# Reshaping a two-helix minibinder against a LuxR-type domain

The target is an HTH luxR-type domain-containing protein from Candidatus Aquicultor, possibly just one domain of it: MRIQELTLAKERSRIAKEILSVVMKADICDELLRQITAPDNLEELTSKEKKILALMARGYTNEEIANELWIGLKTVKTHVSNILRKLGQRNRVQAVMCALKRGLVEIGSE

The starting design is a 71-residue minibinder: SNEDEKEFRRGLEKIFEEKDKKARKELERLKKEGKLSKEEAERLLQRFREIFRRMKKVLVNMFKRRIKALQ

The two are predicted to dock like this:
């Protein structure tokens, strides 16, 4: 019981470090300066991909996205892979940061 | 827990402070080189800070959902 609590605490710390590491390594300053002149081509994302990207930006897992949209998990994984490729990003955190920087998604207050 | 979220938020804020410093230095350099007006630099910095505010909310929510999934 106590060992399981320590394991969960280590996993929470590991998740935090994973996300923080991606943010720290991102060259946000230079990218934002380059992107201010014009947004990139939004026409490459389909309507479904935009919906999935918005859920990714809210922190949904692939399983949660599948449940929310009533589609298969394999289908979600395929869409996520295509979104990453189209945005030129290697992982989910980078894709979400890219979407926010380019104004592809809106995350309201709360 | 709430302590994990607070610690994660503090980590994000430290990273964004460093990114803000870098952005200010780059904008000042461009102003000195005559590539940016004072008004343009202020608008870019405000846009940069607004994007960081939104990123903090998104990333905190992403962290919360991922740790909830461990339970």
């Amino acid at each position: 019981m106590r060992i399981q609590e320590l394991t969960l605490a280590k996993e929470r710390s590991r998740i935090a470090k994973e996300i923080l590491s991606v943010v720290m390594k991102a060259d946000i300053c230079d990218e934002l300066l380059r992107q201010i002149t014009a947004p990139d081509n939004l026409e490459e994302l389909t309507s479904k991909e935009k919906k999935i990207l918005a859920l990714m930006a809210r922190g949904y897992t692939n399983e949660e996205i599948a449940n929310e949209l009533w589609i298969g998990l394999k289908t979600v994984k395929t869409h996520v892979s295509n979104i990453l490729r189209k945005l030129g990003q290697r992982n989910r955190v980078q894709a979400v940061m890219c979407a926010l920087k380019r104004g592809l998604v809106e995350i309201g207050s709360e | 827990s709430n302590e994990d979220e607070k610690e994660f938020r503090r980590g994000l804020e430290k990273i964004f402070e460093e990114k803000d410093k870098k952005a200010r230095k780059e904008l000042e350099r461009l102003k000195k080189e005559g590539k940016l007006s004072k008004e343009e630099a202020e608008r870019l910095l405000q846009r940069f800070r607004e994007i960081f505010r939104r990123m903090k909310k998104v990333l905190v929510n992403m962290f919360k959902r991922r740790i909830k999934a461990l339970q």

The target site is mostly helical, with hydrophobic side chains from I15 to L33, another group around V96, L100 and I107, and charged residues such as R12, D30 and E64. Throughout, bare residue names like these belong to the target; binder residues are labelled as such or given by position.

All structures and outcomes here are computed predictions, untested by experiment. The starting design, our first running best, has no reliable placement on the target.

## Trial 1

The binder takes F to E at position 8, A to V at position 23, L to F at position 44 and F to L at position 48. Predicted binding decreases. Neither design docks convincingly, so contacts cannot explain why.

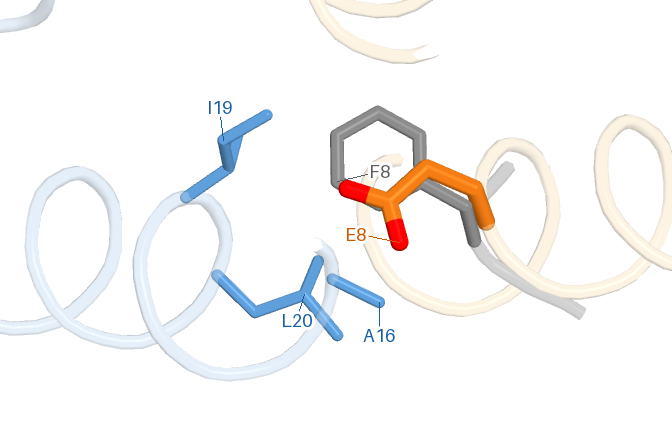
F to E at position 8, with the old side chain gray, the new one orange and target A16, I19 and L20 blue. Throughout, dashed lines are the polar contacts of just the one model drawn; a bond that most other predictions lack is treated as absent in the text.

## Trial 2

Three arginines of the unplaced starting design change: R to E at position 29, R to K at position 47 and R to Q at position 66. This yields a tighter predicted binder, which becomes the running best.

A defined complex emerges, with binder Q66 against I15 and binder K47 against I36; position 29 makes no lasting contact. Shedding positive charge may help the binder approach the target's arginines.

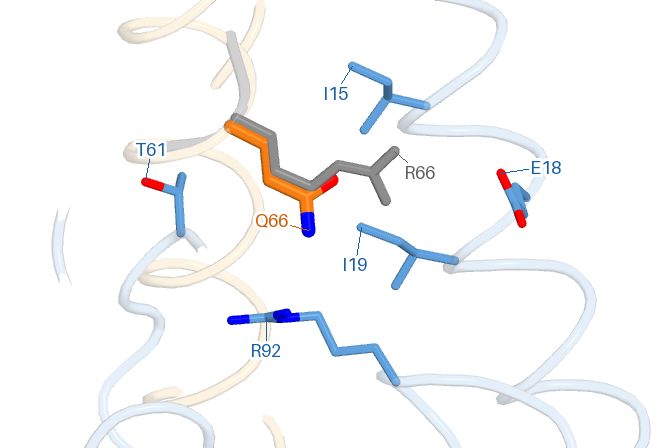
R to Q at position 66, with target I15, I19 and R92.

## Trial 3

Next come Q to N at position 66 and L to K at position 70. Both old residues touch I15, and the leucine also meets E11 and R12. The variant is modelled as a much weaker binder and is dropped.

It has no dependable pose. A shorter amide and a charged lysine probably cover I15 poorly.

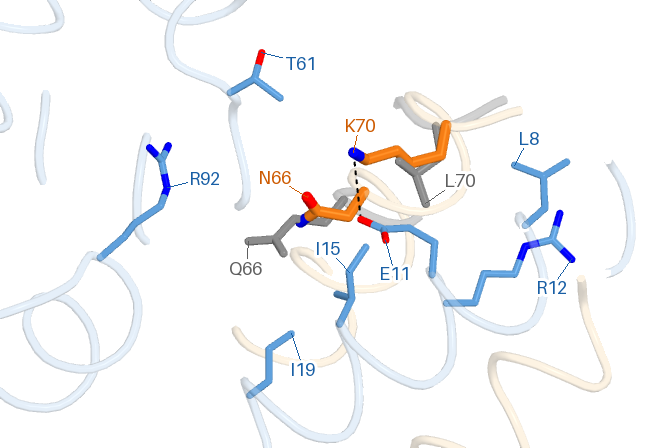
L to K at position 70 and Q to N at position 66, with target E11, R12 and I15.

## Trial 4

I to M at position 15 alters a contact with L20, V23 and M24, and A to K at position 23 a faint one with C29. F to V at position 63 and L to Y at position 70 replace two partners of I15.

The expected effect on affinity is strongly detrimental. Docking becomes uncertain, perhaps because several hydrophobic contacts change shape together.

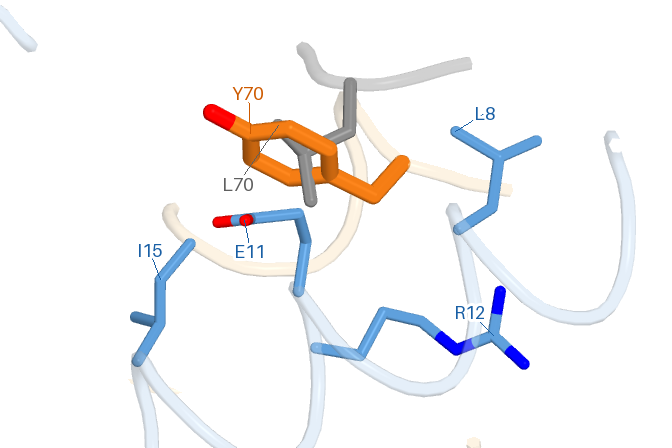
L to Y at position 70, with target L8, E11, R12 and I15.

## Trial 5

F to H at position 8 replaces a ring lying on A16, I19 and L20. E to I at position 26, F to Y at position 48 and F to Y at position 52 alter the binder's surface facing I28, C29, L32 and L33.

Computed binding falls sharply, leaving no clear pose. The more polar rings may be costlier to bury.

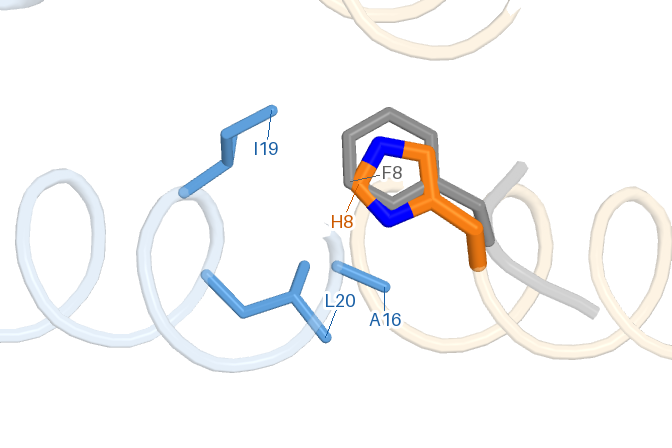
F to H at position 8, with target A16, I19 and L20.

## Trial 6

G to I at position 11 and L to D at position 12 both face L20. They come with V to M at position 58, by A57 and L100, and I to Q at position 67, by R12.

Together they give a far looser predicted binder that cannot be placed reliably. Aspartate against a leucine is one plausible cause, crowding at positions 11 and 58 another.

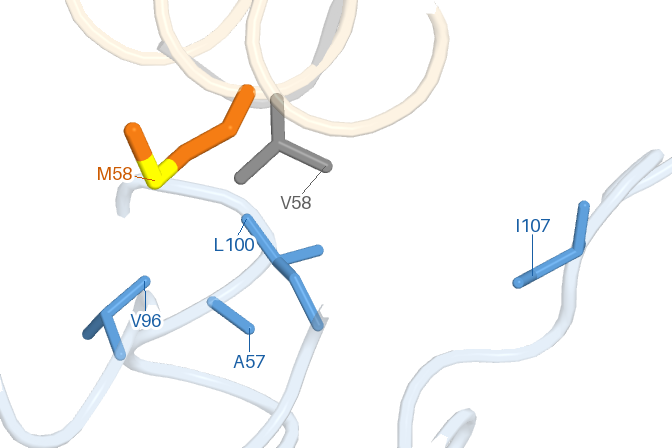
V to M at position 58, with target A57, V96, L100 and I107.

## Trial 7

This trial makes A to Q at position 23, F to L at position 48, I to F at position 51 and R to N at position 54. The old alanine grazes C29, the middle two touch L32, and the arginine meets I107. The variant is predicted to bind about as well as the running best, which stays.

Binder F51 reaches I28, L100 and K101, but contacts elsewhere with I19, I28 and I36 disappear, so gains and losses may cancel.

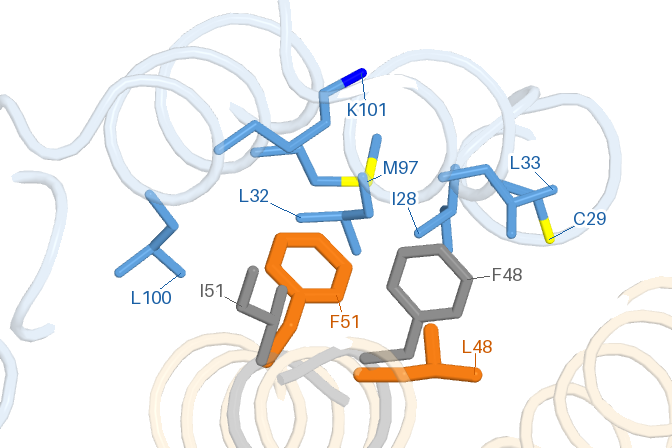
I to F at position 51 and F to L at position 48, with target I28, L32, L100 and K101.

## Trial 8

F to W at position 8 and I to V at position 15 replace residues that together cover the target helix from A16 to M24. Predicted affinity suffers badly, and the pose is no longer credible.

Both replacements are hydrophobic, which suggests that this surface also selects for size and shape.

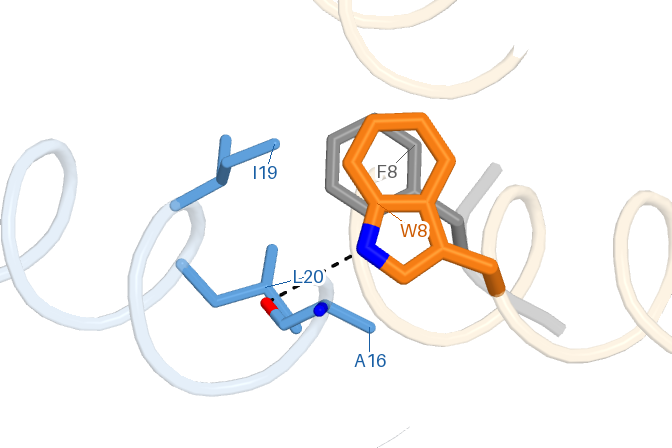
F to W at position 8, with target A16, I19 and L20.

## Trial 9

R to K at position 65 replaces an arginine that rests on G59 and Y60 and forms a salt bridge with E64. L to V at position 70 shortens a partner of E11, R12 and I15.

Modelled binding decreases, with no settled pose. Lysine keeps the charge, so the loss may reflect its different hydrogen-bonding geometry or valine's shorter reach.

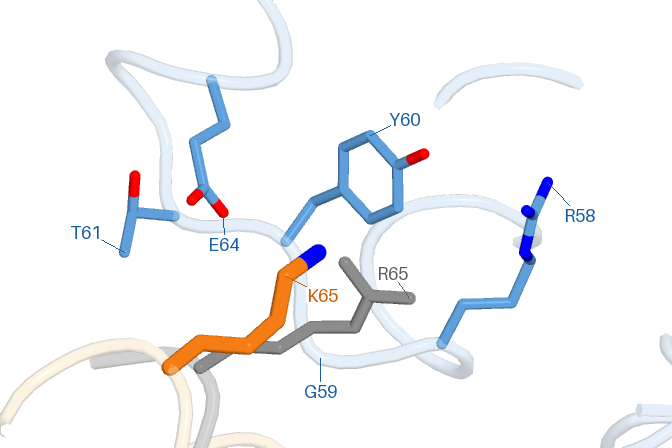
R to K at position 65, with target G59, Y60 and E64.

## Trial 10

E to Q at position 26 and F to H at position 48 replace residues near C29, L32 and L33. R to K at position 54 faces I107, and I to V at position 67 faces R12. The result is a tighter predicted binder, and all four changes carry forward.

Binder Q26 hydrogen-bonds to D30, binder H48 lies against I28 and C29, binder K54 adds L100, and binder V67 keeps R12. Removing a negative charge near D30 plausibly helps, though no change is tested alone.

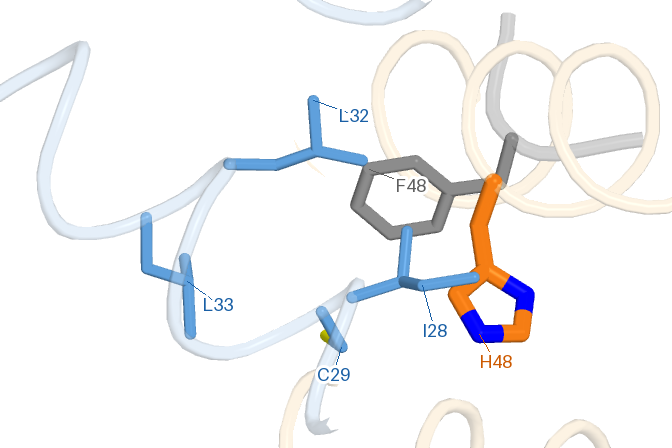
F to H at position 48, with target I28, C29, L32 and L33.

## Trial 11

F to M at position 8 removes the ring on A16, I19 and L20, and L to Y at position 30 alters a contact with L33. V to E at position 67 faces R12, while L to Y at position 70 faces L8, E11 and I15.

This variant is computed to bind much more weakly, without a trustworthy pose. Any attraction between glutamate and R12 apparently fails to offset disturbed packing.

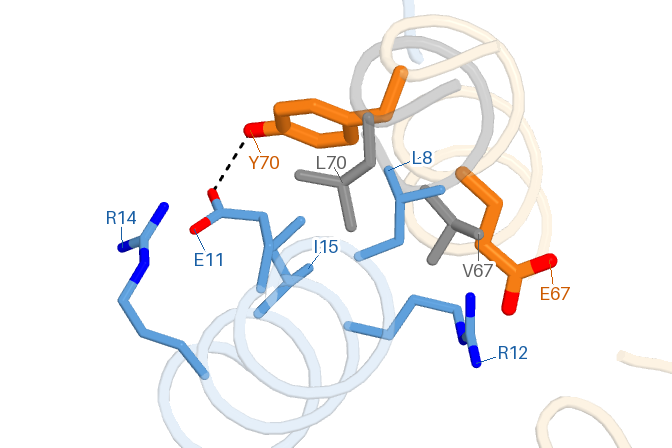
L to Y at position 70 and V to E at position 67, with target L8, E11, R12 and I15.

## Trial 12

F to A at position 8 takes away the same ring, and K to Q at position 54 replaces a lysine lying along L100 and I107. The expected effect on affinity is severely harmful.

No clear complex forms. Alanine probably leaves the patch around I19 uncovered, although losing the lysine may also matter.

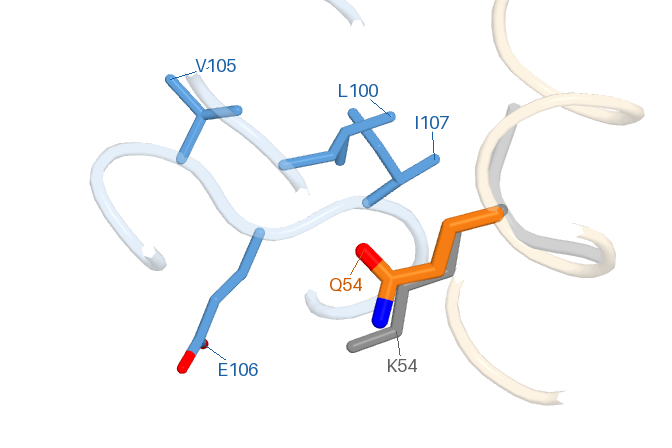
K to Q at position 54, with target L100, E106 and I107.

## Trial 13

The changes are K to I at position 57, which touches I107, and V to A at position 58, which touches A57, V96 and I107. Predicted binding increases greatly, making this the running best.

Binder I57 meets I107 and E110, while binder A58 only brushes its neighbours, including A57, V96 and L100. The hydrogen bond to D30 is lost. Alanine may let the helix sit more comfortably while isoleucine gives I107 a nonpolar partner, but their contributions cannot be separated.

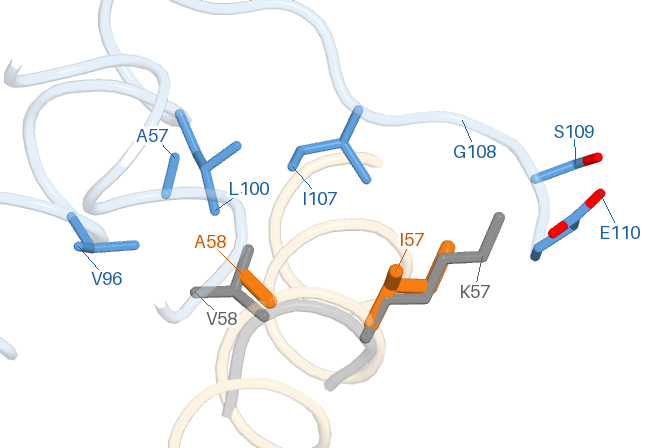
V to A at position 58 and K to I at position 57, with target A57, V96, I107 and E110.

## Trial 14

A to M at position 23, which touches C29, comes with R to A at position 24 and K to R at position 25, neither in regular contact with the target. They yield a looser predicted binder and are discarded.

The methionine reaches both C29 and L33, but position 27 loses C29 and position 48 loses I28 and C29. Its bulk may displace these neighbours.

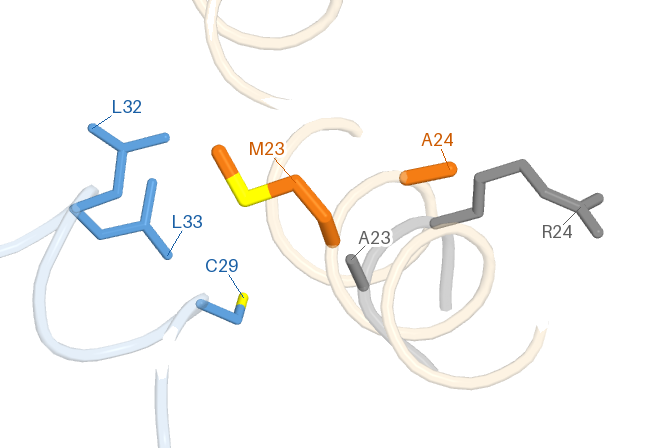
A to M at position 23 and R to A at position 24, with target C29, L32 and L33.

## Trial 15

H to D at position 48 replaces a partner of I28 and C29, and F to Y at position 63 one of I15 and A16. R to H at position 65 alters the salt bridge with E64, while K to R at position 68 starts with no stable contact. The variant is the stronger predicted binder and becomes the running best.

Binder H65 hydrogen-bonds to E64 and still rests on G59 and Y60, so a salt bridge seems unnecessary there. Binder Y63 keeps its partners, binder D48 touches L32 and binder R68 grazes E64. Binder K19 gains a hydrogen bond to the V23 backbone, which may contribute.

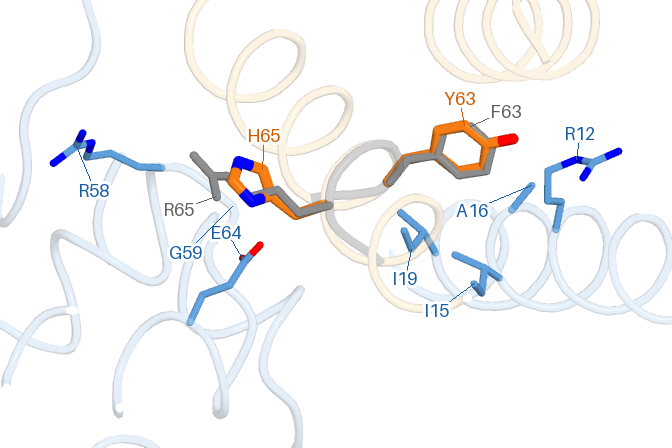
R to H at position 65 and F to Y at position 63, with target I15, A16, G59 and E64.

## Trial 16

K to N at position 19 replaces a lysine hydrogen-bonded to the backbone of V23, M24 and A26. It comes with L to Y at position 27, currently without a steady partner, D to L at position 48, on L32, and R to A at position 53, which skims S109. The expected effect on affinity is detrimental.

Binder Y27 gains C29 and L33, binder L48 keeps L32, and position 53 loses touch. Binder N19 makes only glancing contacts, and the missing backbone bonds probably outweigh the added packing.

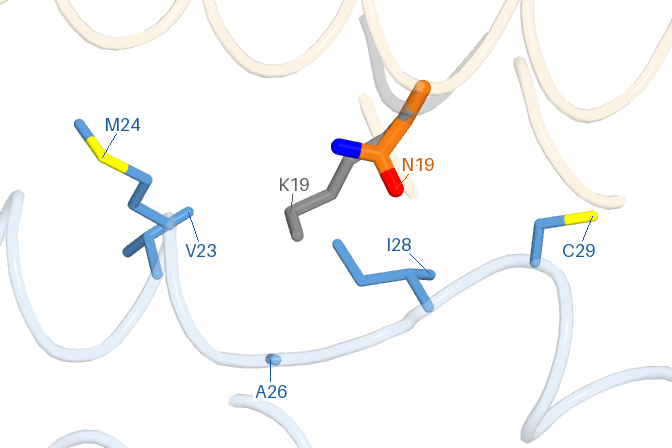
K to N at position 19, with target V23, M24, A26 and I28.

## Trial 17

This trial makes F to P at position 8, on A16, I19 and L20; R to Y at position 53, near S109; and A to P at position 58, close to A57 and V96.

Computed binding drops steeply, and placement becomes unreliable. Proline lacks a backbone hydrogen-bond donor and may distort both binder helices.

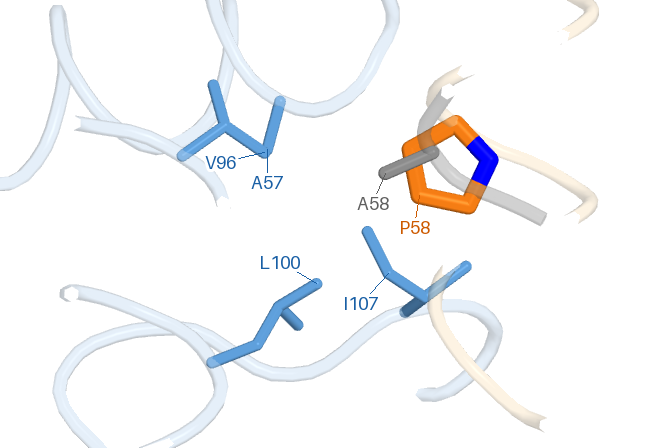
A to P at position 58, with target A57, V96, L100 and I107.

## Trial 18

G to P at position 11 and L to V at position 12 both face L20. L to F at position 44 alters a light contact with L33 and I36, and A to E at position 58 one with A57, V96, L100 and I107.

These yield a far looser predicted binder with no convincing pose. Likely causes include proline within a helix and a charge pushed among nonpolar side chains.

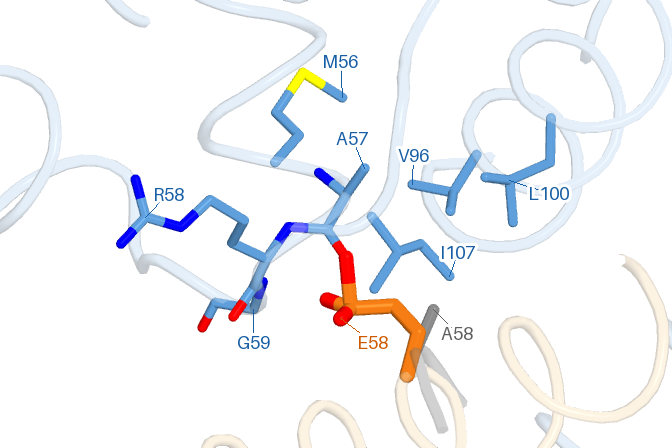
A to E at position 58, with target A57, V96, L100 and I107.

## The final design

The overall best comes from trial 15 and builds on trials 2, 10 and 13. It has a confidently modelled interface and is predicted to bind far better than the start.

Its sequence is: SNEDEKEFRRGLEKIFEEKDKKARKQLEELKKEGKLSKEEAERLLQKDREIFRKMKIALVNMYKHQVRALQ

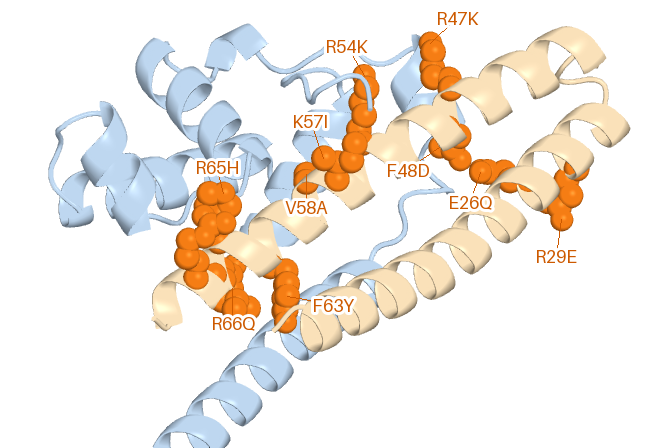
The final complex, with the target pale blue, the binder pale orange and side chains that differ from the start as orange spheres.

## What this target wants

The predictions favor well-fitted hydrophobic cover along the target helix from E11 to M24. The binder supplies F8, L12, I15 and F16 from its first helix, and L59, M62, Y63, V67 and L70 from its second, with neutral Q66 alongside. Binder F52 and M55 cover target I28. Every variant altering position 8 or 70 fares worse, though always with other changes present.

Near target V96, L100 and I107, they favor isoleucine at position 57 paired with a small alanine at position 58. Position 48 need not be hydrophobic, since histidine and aspartate both appear in improved designs.

The favored polar contacts are a long lysine at position 19 reaching the target backbone and a hydrogen-bonding partner for E64 at position 65. Salt bridges complete the modelled interface, joining position 4 to R12, position 22 to D27 and D30, and position 54 to E106.

The predictions argue against prolines in the helices, charges at hydrophobic positions 8, 12 and 70, and bulk or charge at position 58. They also disfavor extra packing around C29 and L33 when it comes at the expense of existing contacts.